Interviewer: What are the two proteins?

Designer: The target is the regulatory protein RecX from Thermotogaceae, a family of heat-loving bacteria; the chain shown may be one domain of it. RecX proteins are best known for regulating the recombinase RecA. The binder is a 94-residue minibinder.

Target sequence: MEKKNDDFQKALNYAKRLIRFRSRSRKEMEEKLILKGFHQDIIQRILELLEKSGYVDDEKFAYLYAYDMLTVHGYGPYRIKSKLKELKVEDYIIDDALERIMKEVDLFQIMEKTVKLHRIDRKKIGDFLYRRGFPGELIRMFDIEGGANR

Starting binder sequence: SKSPEEEVLDKAEKALDRMNFKSRLAAMLAKQLIRYAVKKMFENKLTLEQIEDVLEDVEGLNVDEIMKILLEAAKKYPGIGGAKKYKPRKRRRR

Co-folded model of the target and the binder:
């Protein structure tokens, strides 16, 4: 009983350090705790506590992750959605986050800024943006002025 | 009161809200595309008749069909696509 309480406190302290560094999805936190070697029943108790207290919140995580990936790192919605799915965030949460962000930002401005920042050669713009997860329809419209046939 | 650009944009986005897209992401992308196209048409001084002509064909279409119409309009009315028009050769190193 006291060993389990000591292990619980150790797990809680570790989780607090991870959250202090940056927000985490429930699944990411679970994986970190598993990797650190904590018992599964302790892990579930920690996750429930963190969710109840608001320290783990997949809706907030998805929004902040998507916003940062789009506006700071210049990744498109397809790549962002793919990454959030890998982190086991539910599809409706991902779509809610992307919808909120797209009401706030102009994807064409993001694409332009990203291309300029990375100094992408004009002939490579389409391929570059596609690999970053921008939709082909928007890329074709974006590239018409400068790309001609590309 | 609203500007002509805002009125056109509101009408176009409301029309998209009534359409049946394959996914929520497709609907979001269609809105981004329409917003961009409308902004560019006004920036390039297209008349309301020209803008209405482009947008009239959009109603009832899916994202791929909307894209094709906007790409055709971009060829007909230079400046709808992309950010700015300038000669690519001056920008390229030789």
């Amino acid at each position: 009983m006291e060993k389990k309480n000591d292990d619980f406190q150790k797990a809680l302290n570790y989780a607090k350090r991870l959250i202090r560094f940056r927000s985490r999805s429930r699944k990411e936190m679970e994986e970190k705790l598993i990797l650190k070697g904590f018992h599964q029943d302790i892990i579930q108790r920690i996750l429930e506590l963190l969710e109840k207290s608001g320290y783990v919140d997949d809706e907030k995580f998805a929004y902040l992750y998507a916003y940062d990936m789009l506006t700071v790192h210049g990744y498109g919605p397809y790549r962002i959605k793919s990454k959030l799915k890998e982190l086991k965030v539910e599809d409706y949460i991902i779509d809610d986050a992307l919808e909120r962000i797209m009401k706030e930002v102009d994807l064409f401005q993001i694409m332009e800024k990203t291309v300029k920042l990375h100094r992408i050669d004009r002939k490579k713009i389409g391929d570059f943006l596609y690999r970053r997860g921008f939709p082909g329809e928007l890329i074709r419209m974006f590239d018409i002025e400068g790309g001609a046939n590309r | 009161s609203k500007s002509p650009e805002e009125e056109v944009l509101d009408k176009a986005e409301k029309a998209l809200d009534r359409m049946n897209f394959k996914s929520r992401l497709a609907a979001m992308l269609a809105k981004q595309l329409i917003r961009y196209a409308v902004k560019k048409m006004f920036e390039n001084k297209l008349t309301l008749e020209q803008i209405e002509d482009v947008l009239e064909d959009v109603e009832g279409l899916n994202v791929d069909e909307i894209m094709k119409i906007l790409l055709e309009a971009a060829k007909k009315y230079p400046g709808i696509g992309g950010a700015k028009k300038y000669k690519p050769r001056k920008r390229r190193r030789r």

Interviewer: Where do they meet?

Designer: Mostly along the binder's helix 2. Near its start, the binder's R24 forms a salt bridge with the target's D96 and E99. Further along, L25, M28, L29, L33 and Y36 cover a largely greasy strip of the target that includes Y78, L98, M102, F108, L138 and M141. Among them, the side chain of Q32 hydrogen-bonds to the target's backbone at M102, V105 and L107. The binder's helix 4 adds V63, M67, L70 and L71, which reach E137, R140, M141 and I144 on the target. One awkward spot is the binder's D64, which sits near the target's E137, acid beside acid. Structures and outcomes alike are computed, not measured: a model predicts each complex and judges its interface.

Interviewer: Trial 1 is K85L. What is K85 doing?

Designer: K85 sits in the loop that forms the binder's tail and has no lasting contact with the target. Against the starting design, the change comes out level in the prediction, so the best design so far stays as it is. L85 does find the target, resting against V115, K116 and F142, and the binder's D64 gains a salt bridge with R140. The contacts alone don't explain why these additions bring no predicted benefit.

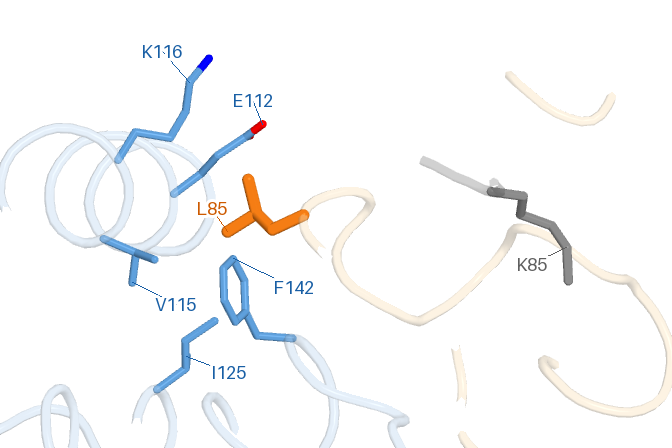
K85L in close-up, with the old side chain gray, the new one orange, and the target's E112, V115, K116, I125 and F142 in blue. Dashes in these pictures mark polar contacts in a single prediction; the discussion ignores those that don't recur across predictions.

Interviewer: Trial 2 stays in the tail, with R91F. Does R91 touch anything?

Designer: Nothing on the target that lasts. The calculation neither favors nor disfavors the change, and the starting design remains the best. F91 is just as free of the target as R91, so swapping a charge for an aromatic ring probably has little to act on.

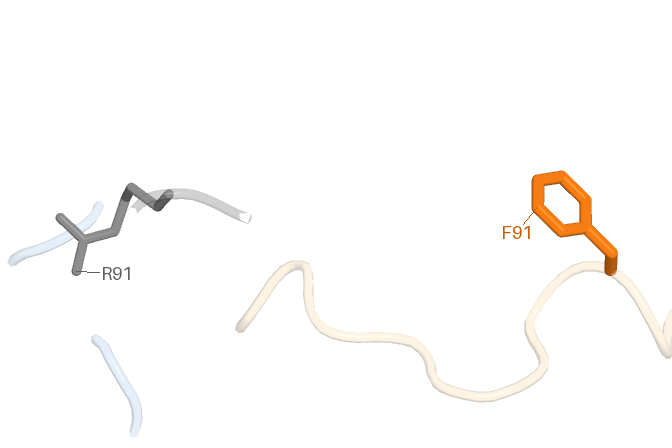
R91F in close-up, with no target residue near enough to be drawn.

Interviewer: Trial 3 moves to helix 2 with Q32F. What is at stake there?

Designer: The Q32 side chain makes those hydrogen bonds to the target's backbone at M102, V105 and L107, and it also rests against L107. Even so, F32 is expected to leave affinity about where it was, and Q32 is kept. The ring gives up the hydrogen bonds and lies against L107, F108 and L138 instead. A likely reading is that greasy contact roughly pays for the lost polar contact.

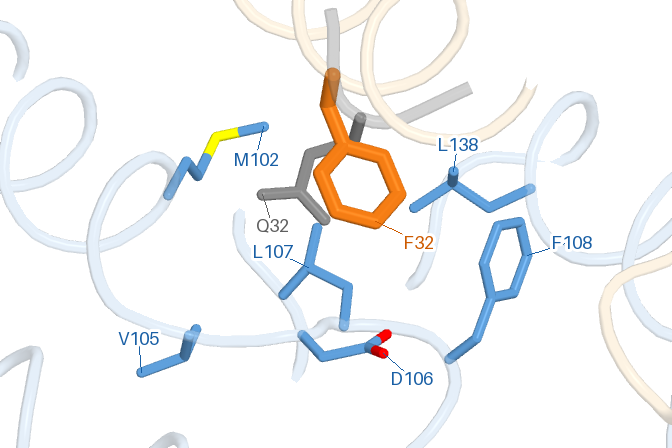
Q32F in close-up, with the target's M102, V105, D106, L107, F108 and L138.

Interviewer: Trial 4 is R92K, one basic residue for another. What does R92 reach?

Designer: No steady partner on the target. The variant scores on a par with the best design so far, which is not replaced. K92 makes no steady contact either, and the positive charge is the same, so little should change.

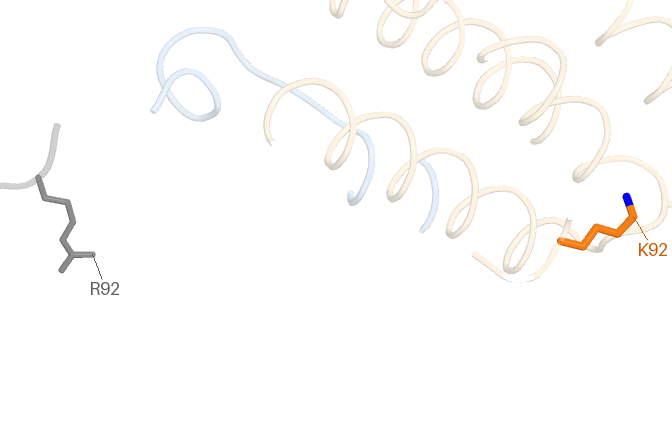
R92K in close-up, with no target residue near enough to be drawn.

Interviewer: And trial 5, A83I?

Designer: A83 lies in the tail loop, where it only grazes the target's E145. The larger I83 is predicted to bind about equally well, and A83 stays. The new side chain reaches E112 and F142 on the target. As with K85L, the contact list grows without a predicted gain, and the contacts don't say why.

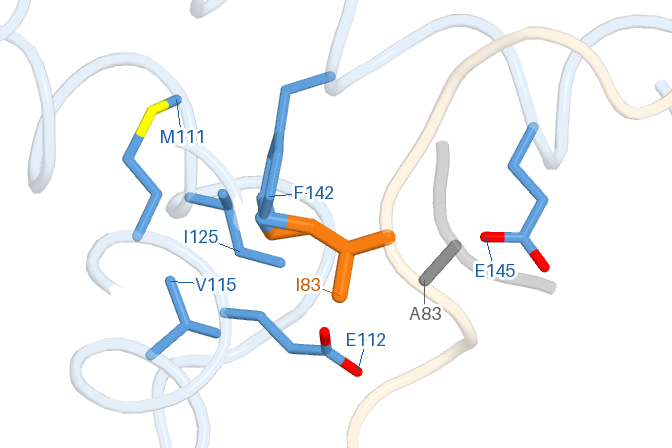
A83I in close-up, with the target's M111, E112, V115, I125, F142 and E145.

Interviewer: Trial 6 is L33D, in the middle of helix 2. What surrounds L33?

Designer: Two greasy target residues, L138 and M141. The change is disfavored by the calculation, and L33 is retained. The model doesn't settle on a trustworthy placement for this variant, so there are no new contacts to read. The probable cause is polarity: a negatively charged side chain is a poor match for a nonpolar surface.

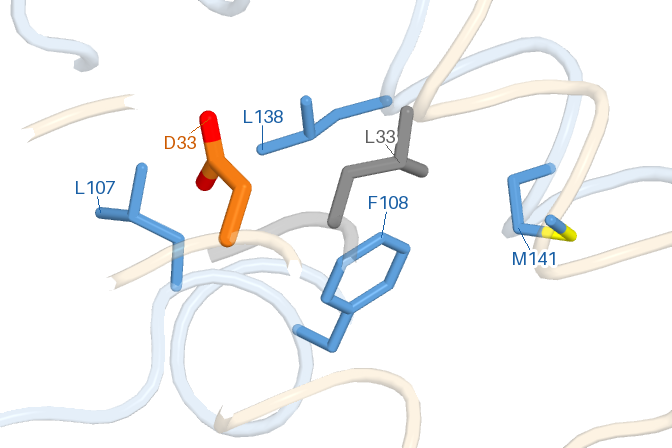
L33D in close-up, with the target's L107, F108, L138 and M141.

Interviewer: Trial 7 trims a side chain, M28A. How much does M28 hold?

Designer: A good deal: D95, L98, E99 and M102 on the target. Yet the variant scores neither clearly above nor clearly below the best design so far, which carries on unchanged. A28 keeps only M102, and the neighboring R24 loses its contact with D95. Perhaps the small nonpolar side chain keeps enough of the greasy contact; the contact losses by themselves would suggest a cost.

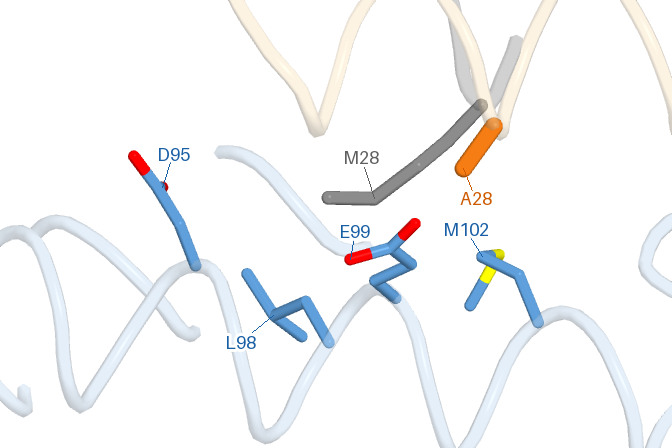
M28A in close-up, with the target's D95, L98, E99 and M102.

Interviewer: Trial 8 is Y86F, which removes one hydroxyl. Is that hydroxyl near anything?

Designer: Y86 is in the tail loop and has only a slight contact with the target's E145. The prediction shows no real difference, so Y86 stays. F86 has no steady contact, and the predicted pose shifts somewhat. With so little contact to begin with, the lost polar group probably matters little.

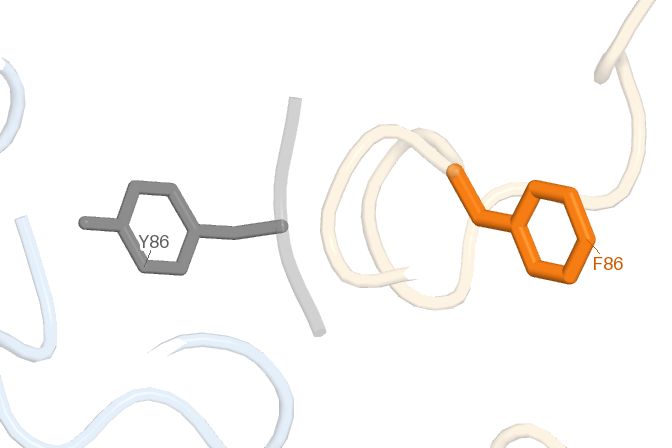
Y86F in close-up, with no target residue near enough to be drawn.

Interviewer: Trial 9 goes back to helix 2 with L29N. What does L29 cover?

Designer: It lies against the target's Y78, P135 and L138. N29 is a better predicted binder, and the change is carried forward into a new best design. The asparagine hydrogen-bonds to Y78 and still touches P135. Around it, Q32 picks up L138, K39 forms a salt bridge with D106, and D64 is no longer crowded against E137, though R24 loses its contact with D96. The new hydrogen bond is a plausible part of the gain, since Y78 has a polar group as well as a ring.

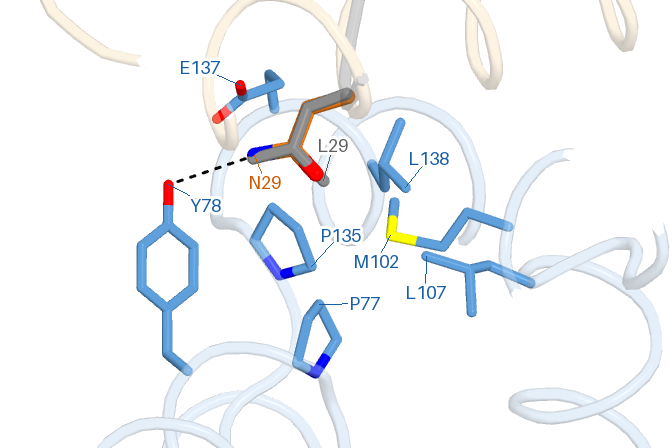
L29N in close-up, with the target's P77, Y78, M102, L107, P135, E137 and L138.

Interviewer: Trial 10, now on the N29 design, is E59D. Where is E59?

Designer: In a loop, without a steady contact to the target. The change is expected neither to enhance nor to reduce affinity, and E59 is kept. D59 touches nothing either. Both residues are acids, differing only slightly in length, so a flat result is unsurprising.

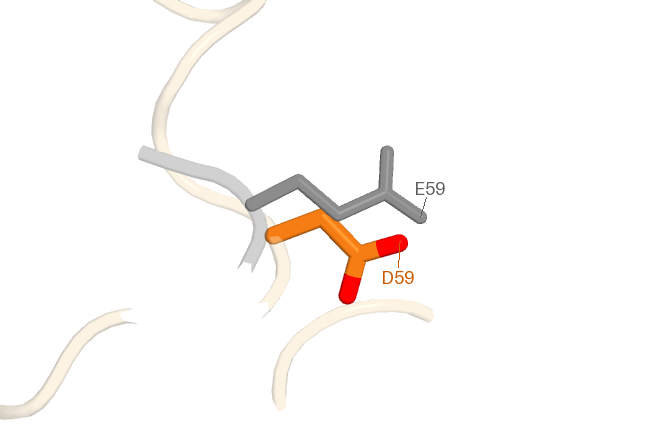
E59D in close-up, with no target residue near enough to be drawn.

Interviewer: Trial 11 is Y36F. What does Y36 contribute?

Designer: Its ring rests against F108 and M141, and it hydrogen-bonds to E145, all on the target. F36 comes out even in the prediction, and the N29 design continues with Y36. The phenylalanine holds on to F108 and M141 but cannot make the hydrogen bond, and K39 loses its salt bridge with D106. The retained greasy contact may be what keeps the prediction level.

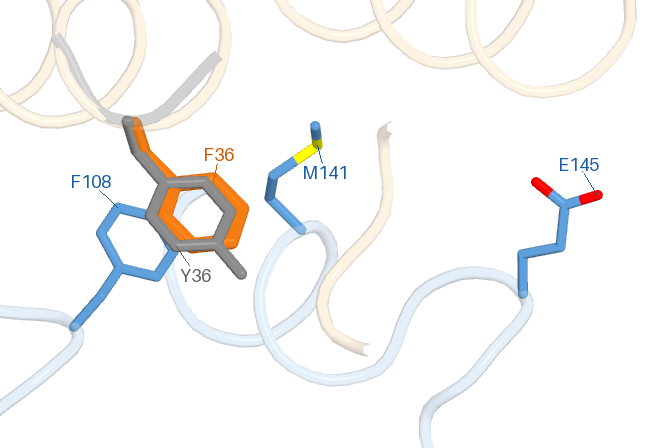
Y36F in close-up, with the target's F108, M141 and E145.

Interviewer: Trial 12 is N62D, in a loop. Does N62 meet the target?

Designer: Not in any steady way. Still, D62 is strongly favored by the calculation, and it joins N29 in the best design so far. D62 itself touches no target residue; what changes is the pose. L25 gains M102, L33 gains E137 and L46 gains M141, while the K39 salt bridge with D106, V63's contact with E137 and L71's contact with I144 all go. This exchange doesn't account for so large a predicted gain, so the cause remains open.

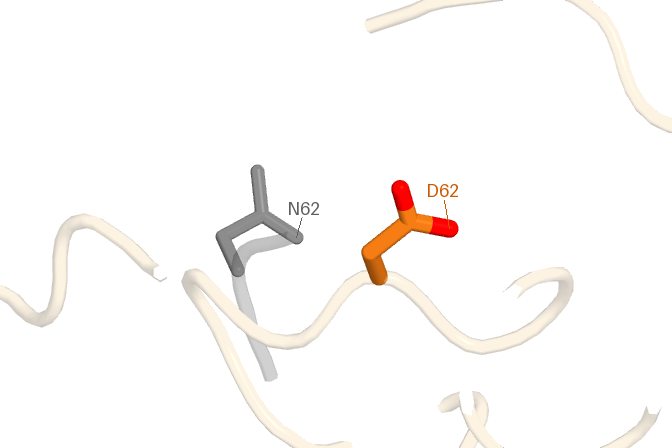
N62D in close-up, with no target residue near enough to be drawn.

Interviewer: Trial 13 is D57P, in helix 3. What is D57's role?

Designer: It forms a salt bridge with the target's R140 and lies against it. The proline variant is predicted to bind about as well as the best design so far, and D57 stays in place. P57 has only a slight contact with R140. Nearby, V54's backbone hydrogen-bonds to R140 and its side chain finds I144, but V54 loses E137 and I51 loses M141. The new bond to R140 may partly make up for the missing charge pair.

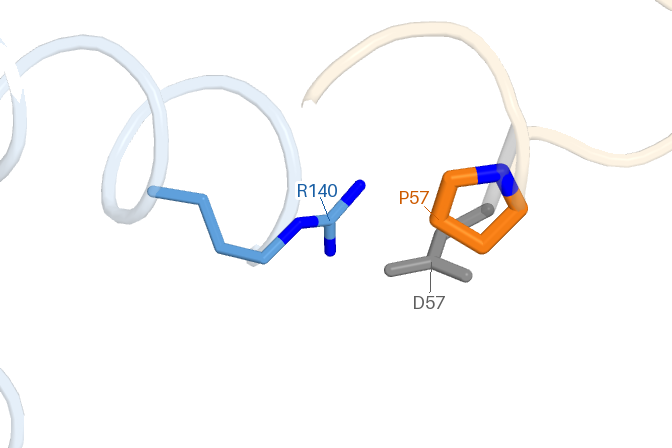
D57P in close-up, with the target's R140.

Interviewer: Trial 14 puts a proline one turn earlier, D53P. Does D53 also hold R140?

Designer: Only faintly. There is no meaningful predicted change, and D53 is kept. P53 has no steady contact with the target. Since D53 contributes little contact, little is lost at the interface.

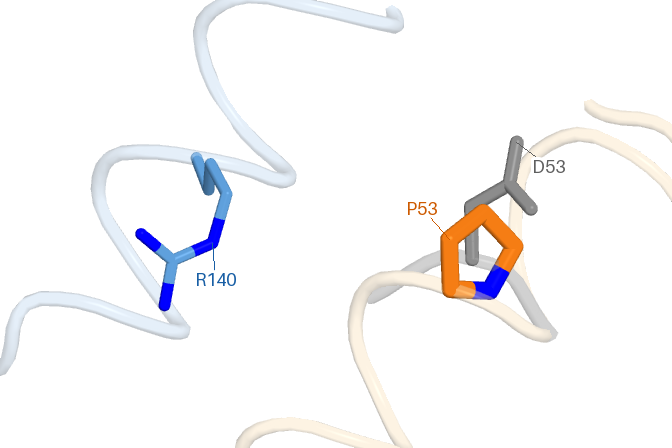
D53P in close-up, with the target's R140.

Interviewer: Trial 15 returns to position 36 with Y36N. Have Y36's contacts changed since the phenylalanine trial?

Designer: Slightly. In the current best design, Y36 lies against F108, M141 and E145 and still hydrogen-bonds to E145. N36 scores roughly level with it, so Y36 remains. The asparagine hydrogen-bonds to D106 and touches F108, and K40 moves onto F108 and M141. In return, L25 loses M102, I51 loses M141 and V54 loses R140. The new polar bond and K40's contacts possibly offset the missing ring.

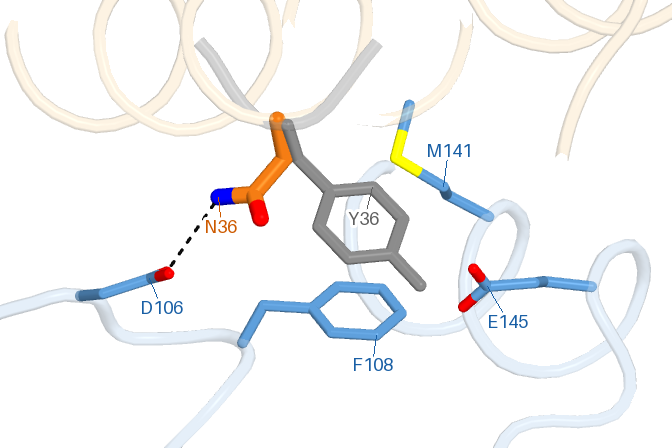
Y36N in close-up, with the target's D106, F108, M141 and E145.

Interviewer: Trial 16 is R24L, at the start of the site. What does R24 hold now?

Designer: A salt bridge with D96 and E99, plus contact with D95, so it faces three target acids. The leucine variant falls far behind in the prediction, and R24 stays. L24 still touches D95 and E99, but the pose shifts. M28 loses D95 and L98, L33 loses E137, and D64 again sits close to E137. R35 gains a side-chain hydrogen bond to the backbone of M102, and V63 regains E137. The likeliest reason is charge: leucine cannot pair with the acids.

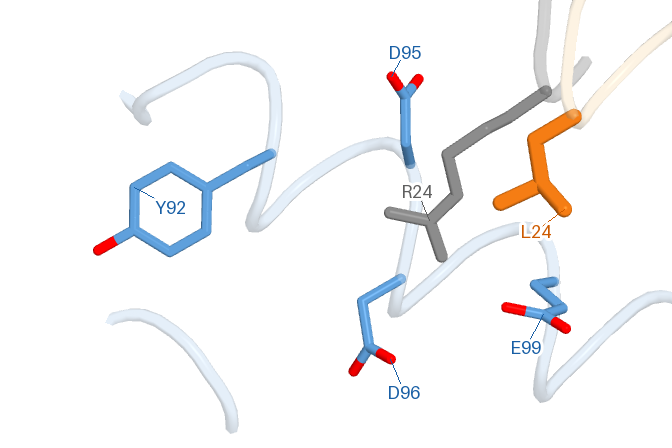
R24L in close-up, with the target's Y92, D95, D96 and E99.

Interviewer: Trial 17 is L46F, one greasy side chain for another. What does L46 touch?

Designer: M141 and E145 on the target, from a binder loop. F46 is a much poorer predicted binder, and L46 is kept. The phenylalanine has no steady contact with the target, and the losses spread: K40 leaves E145, I51 leaves M141 and V54 leaves E137. Both side chains are nonpolar, so the bulk of the ring is a reasonable suspect.

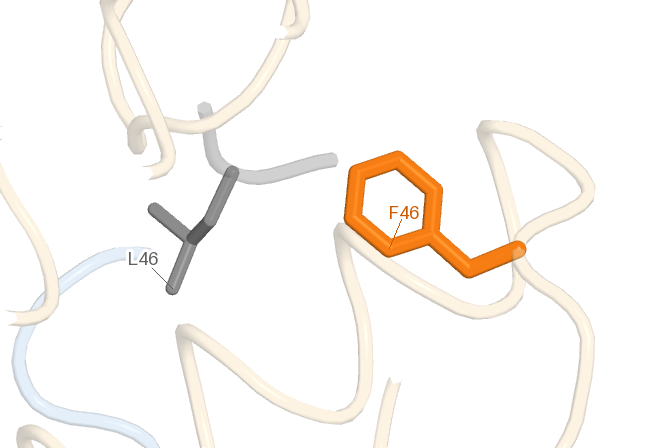
L46F in close-up, with no target residue near enough to be drawn.

Interviewer: Trial 18 is V58L, a small enlargement. Where does V58 sit?

Designer: In a loop, against the target's E137. The change is expected to reduce affinity by a large margin, so V58 stays. L58 has no steady contact, and the pose shifts. L25 loses M102, and both Y36 and K40 lose E145. R35 gains a hydrogen bond to M102's backbone and V63 reaches E137, but D64 is again near that same acid. Leucine is as greasy as valine, so size is the likelier problem.

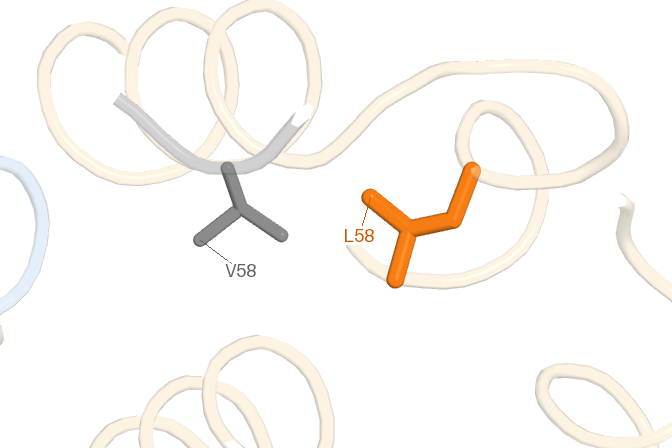
V58L in close-up, with no target residue near enough to be drawn.

Interviewer: Which design stands at the end?

Designer: The one carrying L29N and N62D. It scores far above the starting design in the prediction, and its interface is modelled with confidence. Whether it really binds is unknown.

Final binder sequence: SKSPEEEVLDKAEKALDRMNFKSRLAAMNAKQLIRYAVKKMFENKLTLEQIEDVLEDVEGLDVDEIMKILLEAAKKYPGIGGAKKYKPRKRRRR

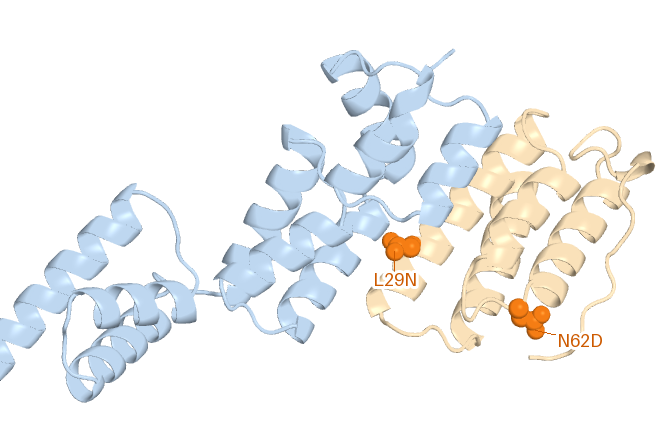
The whole final complex, with the target pale blue, the binder pale orange, and the side chains that differ from the start shown as orange spheres.

Interviewer: So what does this target want from a binder?

Designer: The predictions favor a basic side chain at position 24, facing the target's D95, D96 and E99; a greasy leucine there does badly. At position 33 they favor a nonpolar side chain against L138 and M141, and an acid is to be avoided. At position 29, asparagine is preferred to leucine, probably helped by its hydrogen bond to Y78.

The loops flanking helix 3 look sensitive to size. Leucine at 46, near M141 and E145, and valine at 58, near E137, are both strongly preferred to the one larger nonpolar residue tried at each. Aspartate at 62 brings the largest predicted gain without touching the target, so it is worth keeping, but it isn't a lesson about contact.

Other positions are more forgiving. Position 28 accepts alanine, 32 accepts phenylalanine, and 36 accepts phenylalanine or asparagine, all without a clear predicted change. Prolines at 53 and 57 are tolerated too, even though D57 pairs with R140. In the tail, new greasy contacts from positions 83 and 85 bring no predicted gain. A longer contact list, then, is not by itself a sign of a better binder: what the predictions favor here is positive charge facing the acids, nonpolar side chains on the greasy strip, and no extra bulk at 46 or 58.